The target is a bacterial type II toxin-antitoxin system toxin of the RelE/ParE family.

Target sequence: MIKSFADKDTERIFHSIFIKKLSKEIQIVARRKLWLIDIAMKTSDLNVPPGNRLEQLKGKRKGQYSIRINDQWRICFIWNETKCIATEVRIIDYH

Starting nanobody, numbered sequentially like the target: QVQLVESGGGLVRPGGSLRLSCAASGSTFSLYAMGWYRQAPGKQRELVARINSAGWTSYADSVKGRFTISRDNAKNAVYLQMNSLKPEDTAVYYCNAQRLGAELLEYWGQGTQVTVSS

Co-folded model of the target and the binder:
Amino acid sequence: MIKSFADKDTERIFHSIFIKKLSKEIQIVARRKLWLIDIAMKTSDLNVPPGNRLEQLKGKRKGQYSIRINDQWRICFIWNETKCIATEVRIIDYH
Amino acid sequence: QVQLVESGGGLVRPGGSLRLSCAASGSTFSLYAMGWYRQAPGKQRELVARINSAGWTSYADSVKGRFTISRDNAKNAVYLQMNSLKPEDTAVYYCNAQRLGAELLEYWGQGTQVTVSS
């Protein structure tokens, strides 16, 4: 379950509100991946399909995970593995 | 396979209430996350409320405190109680079902019209 977003654009995409900053194709994929995060019942669900390339982040982002939208964009979030709760969810440019 | 049929839409005055129902048929309902979306003429479809398979809920800011989503797994039904209705709530309301399979599975109902007008 997603409990919070880190920015308004990510929240708008989750609520099916189009934003001009991203292509329509990216927003369609991003929205479906946001819905996946919202319905996940275990951490391994976040890597279905495996192309999501679920990654646990290190350093200053310790406790955060990311899943892939494409080669440029990822979704980053804080993940509670016991409760399956995602917070501070945002779409980032991961070049 | 899931089929979704919405009901309970209609014409209501500002400040009034409506209760939408969504009947699900086919596959196991209790495994689905359920949602209500709405689309006003000339506007994009937007998420209104969600309830996951564990019963956790979330709402769009525009409806918080006025709308309540609930589910009855014994009846294969999801509901939207809409209170303190405003003209801005006028839209076609759609039931949505989502489930994780090999990929994300998604199903939509046909919609029910809600009109809030003097």

All structures and binding outcomes here were predicted from modelled complexes, not measured.

The first candidate carried L100F in CDR3. The starting nanobody could not be placed reliably on the target, so its Leu100 had no assignable partners. Predicted engagement faded. This variant had no dependable pose either, leaving no contacts to explain the decline.

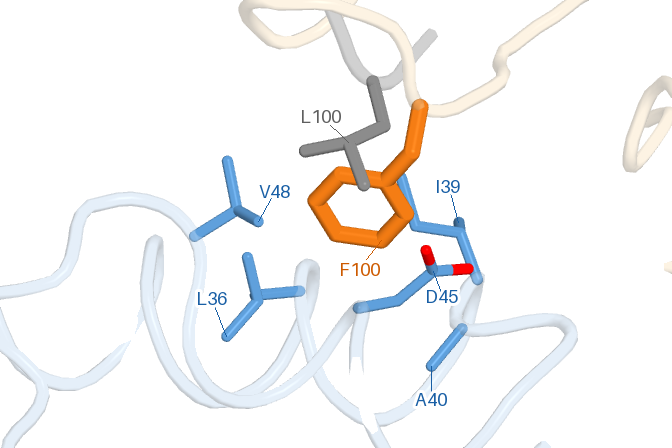
L100F near target Leu36, Ile39 and Val48, with old side chains gray, new ones orange and target residues blue. Throughout, dashed lines are the polar contacts of just the one model drawn; the description keeps to bonds found in a majority of the models.

The next candidate combined T28S and A33V in CDR1 with A54V and W56S in CDR2, again at positions without known partners. Its complex was predicted to form far more readily, and it became the parent, the design on which further substitutions were made. Binder Val33 packed against target Ile39, Val54 lay on target Lys83, and Ser56 hydrogen-bonded to the Lys83 backbone while touching target Ile85. Ser28 made no lasting contact. A small polar residue may reach that loop's backbone more easily than tryptophan, though the four changes were not separated.

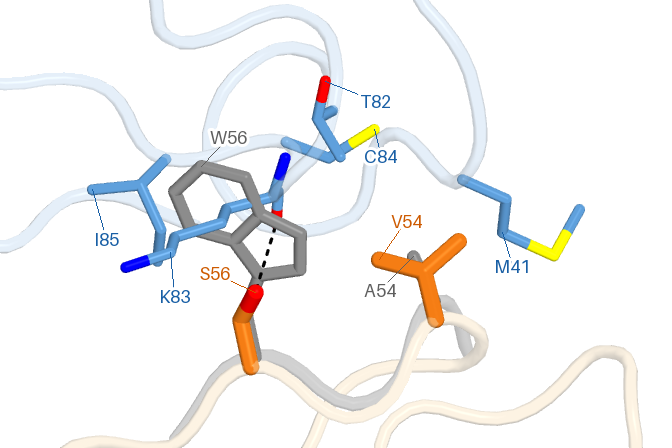
W56S and A54V by target Lys83 and Ile85, with the old binder superposed on the new pose.

R50H and L104I followed. Binder Arg50 had formed a salt bridge with target Asp38 and touched Met1, while Leu104 rested on the target's helical Trp35 and Ile39. Computed binding dropped sharply, and the pose became uncertain. Histidine is shorter than arginine and mostly uncharged, so a broken salt bridge was a plausible cause.

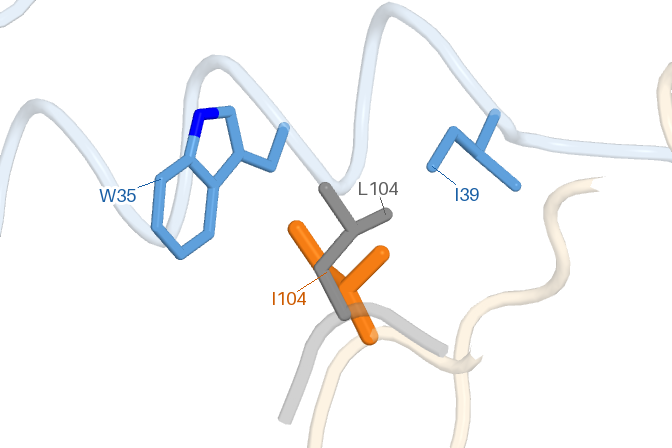
L104I by target Trp35 and Ile39, with the variant superposed on the parent's pose.

S58Y and L100V replaced a serine touching target Met1 and a leucine touching target Leu36 and Ile39. The model suggested higher affinity, and both were carried forward. Val100 kept the leucine's partners and added target Asp45 and Val48, whereas Tyr58 only grazed the target's N-terminus. Binder Gln98 gained a hydrogen bond to target Trp35 and contact with Ile39, and binder Asn52 took over packing on target Met41 from Leu31 and Ser53. The shorter valine may have let CDR3 settle closer, although neither substitution was tested alone.

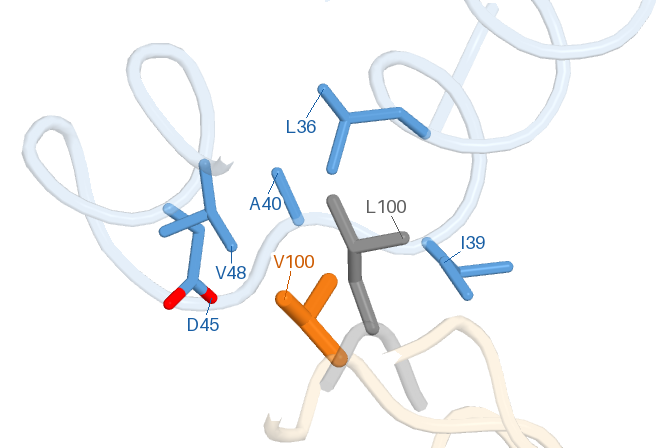
L100V among target Leu36, Ile39, Asp45 and Val48, with the old binder superposed on the new pose.

L31W enlarged a CDR1 residue that had only brushed target Met41. Predicted affinity stayed about level, and the parent was kept. The tryptophan reached target Lys42 and binder Val33 picked up Met41, but these extra contacts apparently added little.

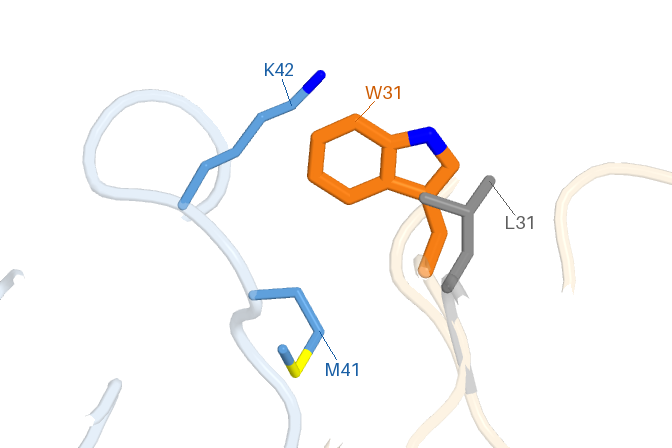
L31W beside target Met41 and Lys42.

R50S and N52M altered the arginine paired with target Asp38 and the asparagine that lay on target Met1 and Met41 and hydrogen-bonded to the Lys83 backbone. Engagement was predicted to weaken greatly. No reliable pose remained, perhaps because serine cannot form a salt bridge and methionine lacks asparagine's hydrogen-bonding amide.

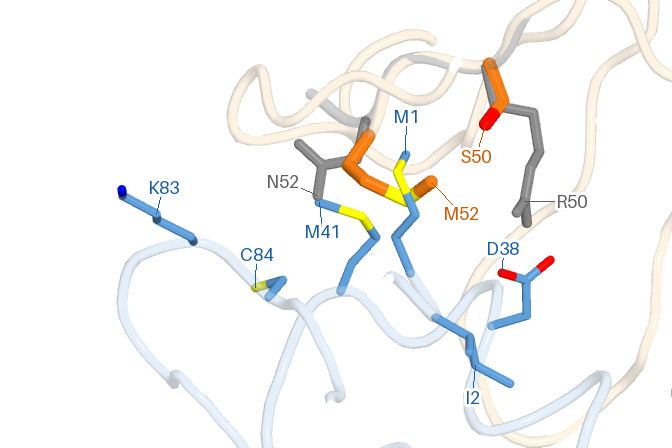
N52M and R50S near target Asp38, Met41 and Lys83, with the variant superposed on the parent's pose.

V54A trimmed the valine lying against target Lys83. The complex was expected to form much less readily. Alanine held no stable contact, the pose shifted, and binder Asn52 and Ser56 both lost their hydrogen bonds to the Lys83 backbone. New contacts from binder Leu47 and Arg50 did not compensate. Valine's two extra methyl groups therefore seemed to hold CDR2 where its neighbours could bond.

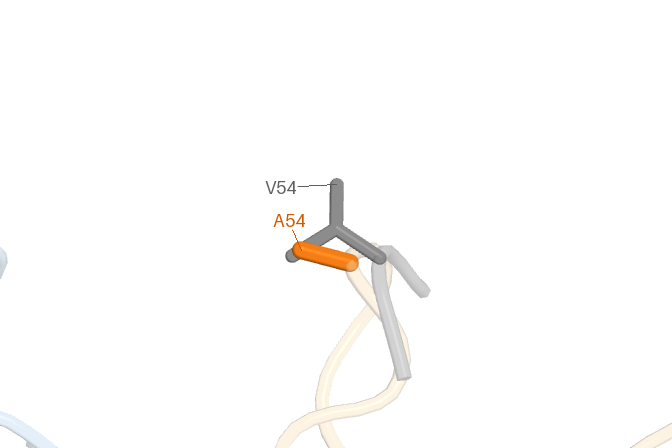
V54A, with the old binder superposed on the new pose and no target residue near enough to draw.

V54G and S56N changed that same valine and the serine bonded to the target's Lys83 backbone. Computed binding fell steeply, with no trustworthy pose. Losing the valine could have been enough, given the alanine result, so the effect of asparagine remained unknown.

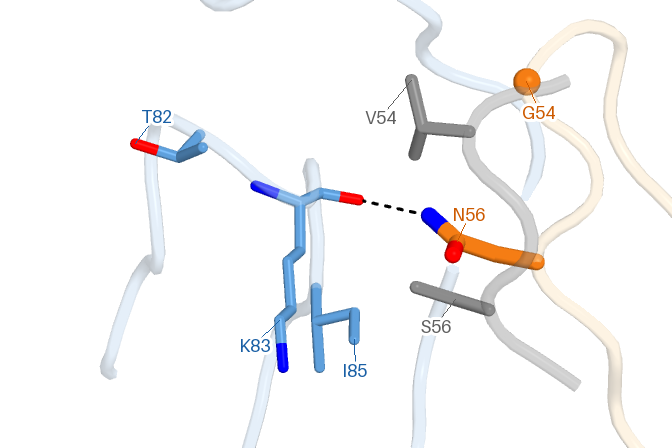
S56N and V54G near target Thr82, Lys83 and Ile85.

Another candidate combined N52A, T57K, Y58M and V100L. On the target, Asn52 had engaged Met1, Met41 and Lys83, the Thr57 backbone had bonded to Lys3, Tyr58 had skimmed the N-terminus, and Val100 had touched Leu36, Ile39, Asp45 and Val48. The model put affinity far lower and could not settle on a pose. Removing the amide and restoring the longer leucine were both suspects, but neither could be singled out.

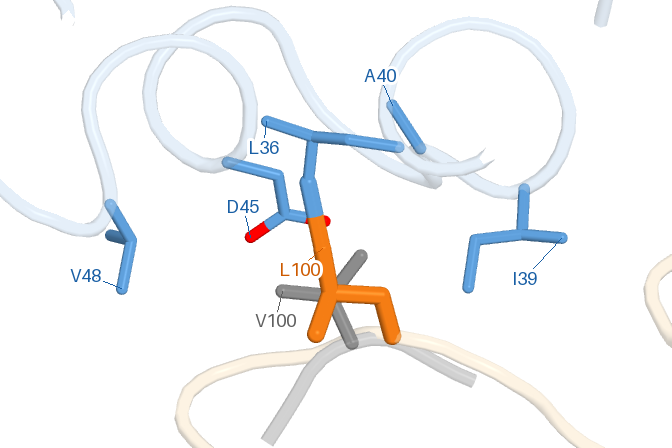
V100L near target Leu36, Ile39, Asp45 and Val48.

V100Y alone put an aromatic ring in place of the valine on that largely hydrophobic patch. Predicted affinity declined greatly from the parent's. Tyrosine kept the same partners and even hydrogen-bonded to the target's Val48 backbone, but binder Gln98 and Glu106 lost target Trp35, and binder Leu104 lost target Leu36. The ring probably gained its own bond at the cost of displacing the rest of CDR3.

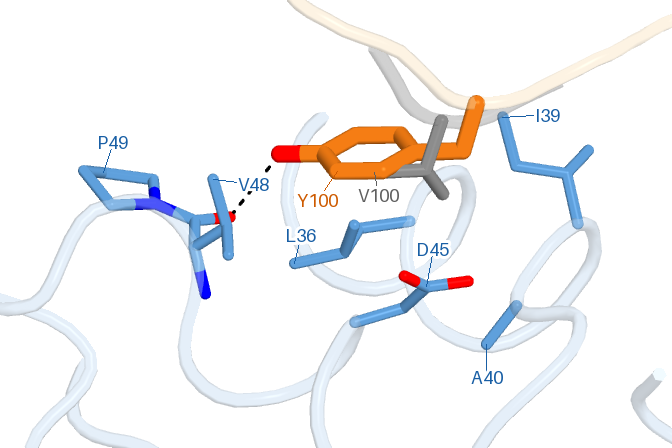
V100Y among target Leu36, Ile39, Val48 and Pro49.

R50S and V100A shortened both the partner of target Asp38 and the valine on the Leu36 patch. Modelled engagement faded badly, and the binder could no longer be placed with confidence. Alanine may have underfilled the patch, but the missing salt bridge could equally have been responsible.

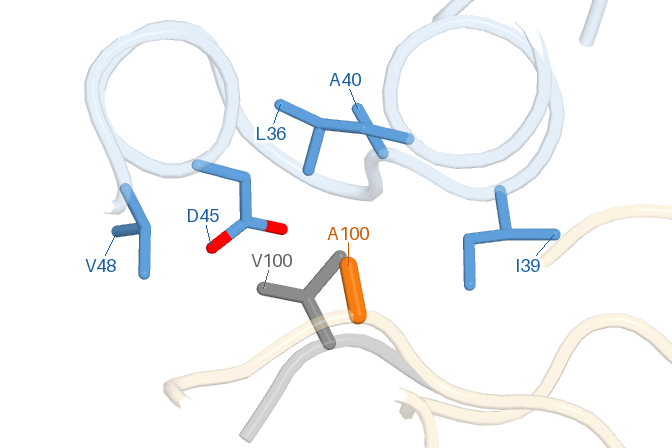
V100A near target Leu36, Ile39 and Val48, with the variant superposed on the parent's pose.

V33L, S53T, Y58S and L104F came together. Val33 had touched target Ile39, Ser53 and Tyr58 had lightly met target Met41 and the N-terminus respectively, and Leu104 had covered target Trp35, Leu36 and Ile39. The complex was predicted to form far less readily. The nanobody docked differently, with Leu33 on target Asp38, Ser58 on target Ile39 and Met41, Phe104 on target Met1 and Lys3, and Thr53 free. The larger side chains may not have fitted the former arrangement.

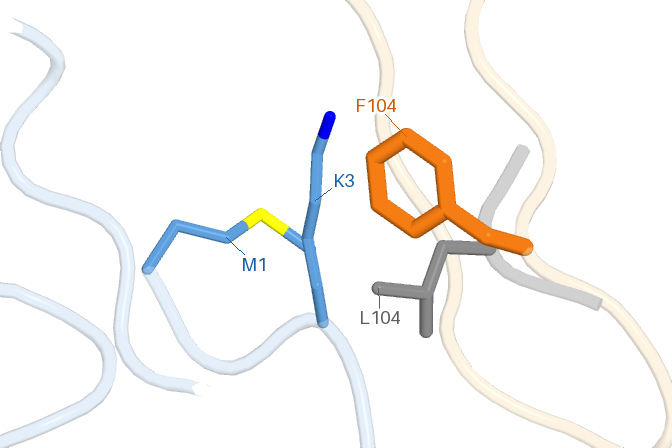
L104F by target Met1 and Lys3, with the old binder superposed on the new pose.

L104I was then tried alone, replacing the leucine on target Trp35, Leu36 and Ile39. Computed binding was essentially unchanged, and the parent stayed. Isoleucine lost Leu36 but held the other two, suggesting that a similarly sized aliphatic residue sufficed. This also pointed to R50H as the likelier problem in the earlier pair.

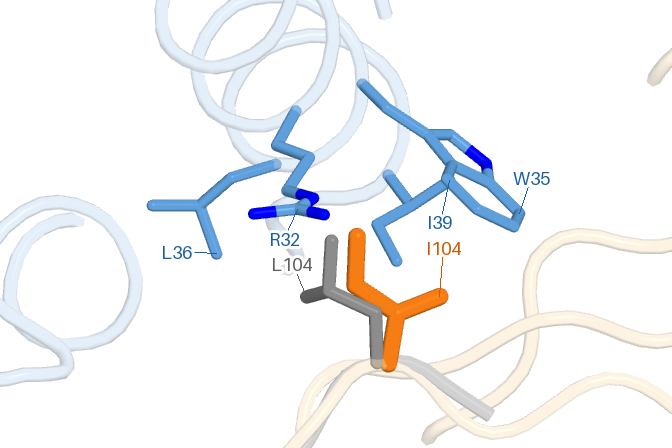
L104I near target Trp35, Leu36 and Ile39.

L104Y offered the same three target residues an aromatic ring instead of leucine. The model suggested much lower affinity. Tyrosine retained only Ile39, and binder Glu106 also lost target Trp35, so the rigid ring presumably fitted poorly against the helix.

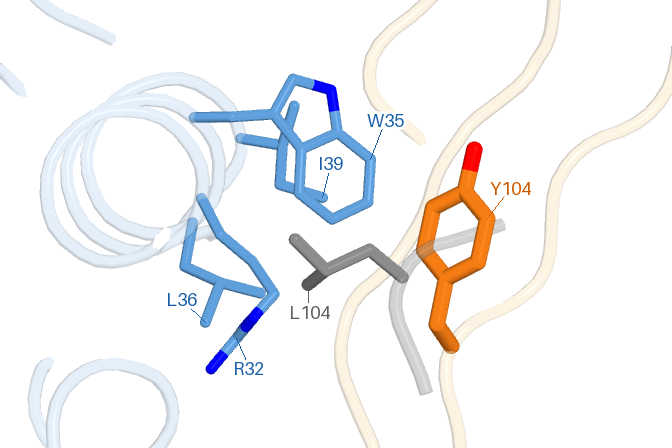
L104Y near target Trp35, Leu36 and Ile39.

L31F, T57W, V100M and L104V changed the light contact with target Met41, the residue bonded to target Lys3, and both aliphatic residues on the helix. Predicted affinity fell well below the parent's. Phe31 found no regular partner, while Trp57 preserved the backbone bond. Met100 lost target Asp45 and Val104 kept only target Ile39, so poorer CDR3 packing was a reasonable explanation.

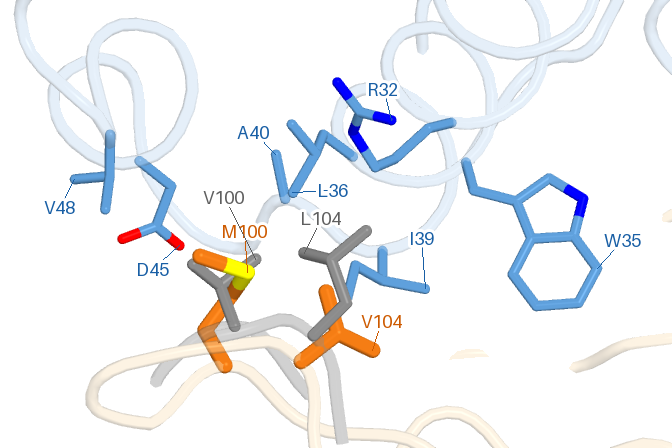
V100M and L104V near target Trp35, Leu36, Ile39 and Val48.

S53G removed a CDR2 side chain that had just grazed target Met41. Predicted engagement strengthened, and this candidate became the parent. Glycine itself remained marginal to the interface, but neighbouring Val54 gained target Cys84. Glycine's backbone freedom may have let the loop seat its valine more snugly.

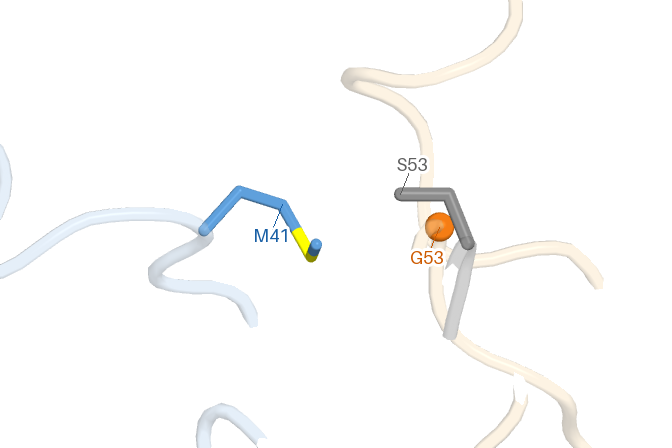
S53G beside target Met41.

T57D, R99K, G101E and L104T came next. Thr57 had bonded to target Lys3, Arg99 and Gly101 had brushed target Ile39 and Val48 respectively, and Leu104 had covered the helix. The complex was expected to form much less readily. The first three positions kept their contacts, but Thr104 held only Ile39, and binder Ser56 lost target Ile85. The smaller, more polar threonine was a likely contributor, although two added acidic groups may also have mattered.

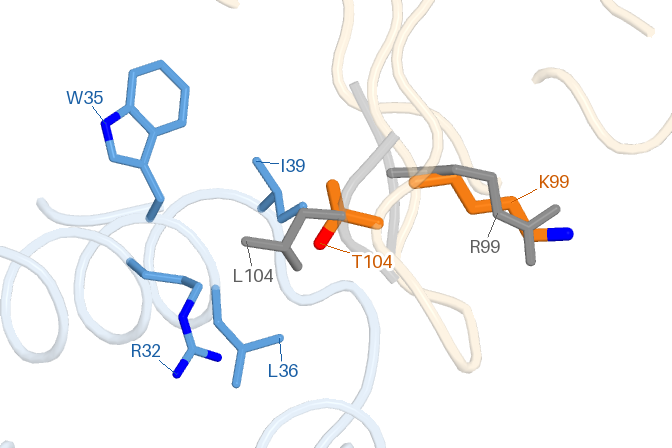
L104T and R99K near target Trp35, Leu36 and Ile39.

R50H and N52Q altered the salt bridge to target Asp38 and the amide bonded to the target's Lys83 backbone. Computed binding dropped heavily, with no dependable pose. Glutamine's extra methylene might have misplaced the amide, but histidine had already come under suspicion.

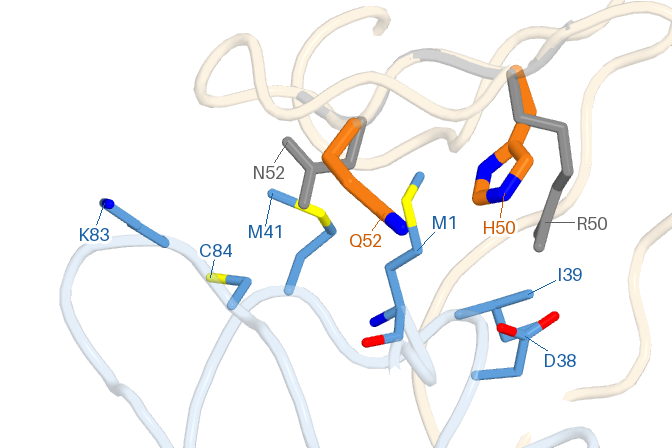
R50H and N52Q near target Asp38, Met41 and Lys83, with the variant superposed on the parent's pose.

L104E put a charge in place of the leucine on target Trp35, Leu36 and Ile39. The model left affinity lower than before. Glutamate made no persistent contact, as might be expected beside a nonpolar surface, and binder Ser56 lost target Ile85. The contacts did not explain why this cost less than tyrosine had.

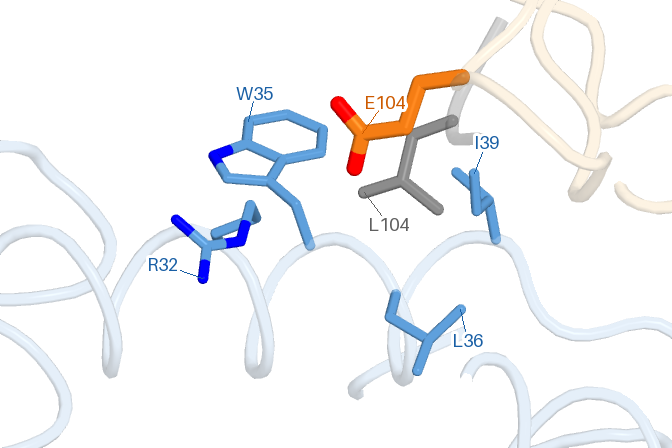
L104E near target Trp35, Leu36 and Ile39.

The best design was thus the S53G candidate, which also carried T28S, A33V, A54V, W56S, S58Y and L100V. It had a confidently modelled interface and was predicted to bind far better than the starting nanobody.

Final sequence: QVQLVESGGGLVRPGGSLRLSCAASGSSFSLYVMGWYRQAPGKQRELVARINGVGSTYYADSVKGRFTISRDNAKNAVYLQMNSLKPEDTAVYYCNAQRVGAELLEYWGQGTQVTVSS

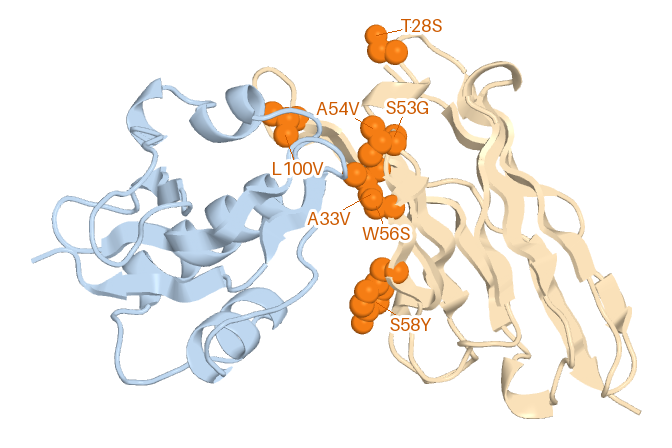
The final complex, with the target pale blue, the binder pale orange and side chains differing from the start as orange spheres.

Overall, the predictions favored compact aliphatic side chains on the target surface around Trp35, Leu36, Ile39 and Val48: valine at binder positions 33 and 100 and leucine or isoleucine at 104, with Gln98 hydrogen-bonding to Trp35. Aromatics at 100 or 104 were disfavored, as was glutamate at 104, and candidates with smaller residues at either position also fared poorly.

In CDR2, they favored a flexible Gly53 and a Val54 large enough to pack on target Met41, Lys83 and Cys84, flanked by Asn52 and Ser56 bonding to the Lys83 backbone. Binder position 57 held target Lys3 through its own backbone, and Arg50 paired with target Asp38. Every candidate replacing Arg50 or Asn52 lost its pose, though always alongside other substitutions. Added bulk at 31 brought no predicted gain, and a new contact was not worth disturbing these existing ones.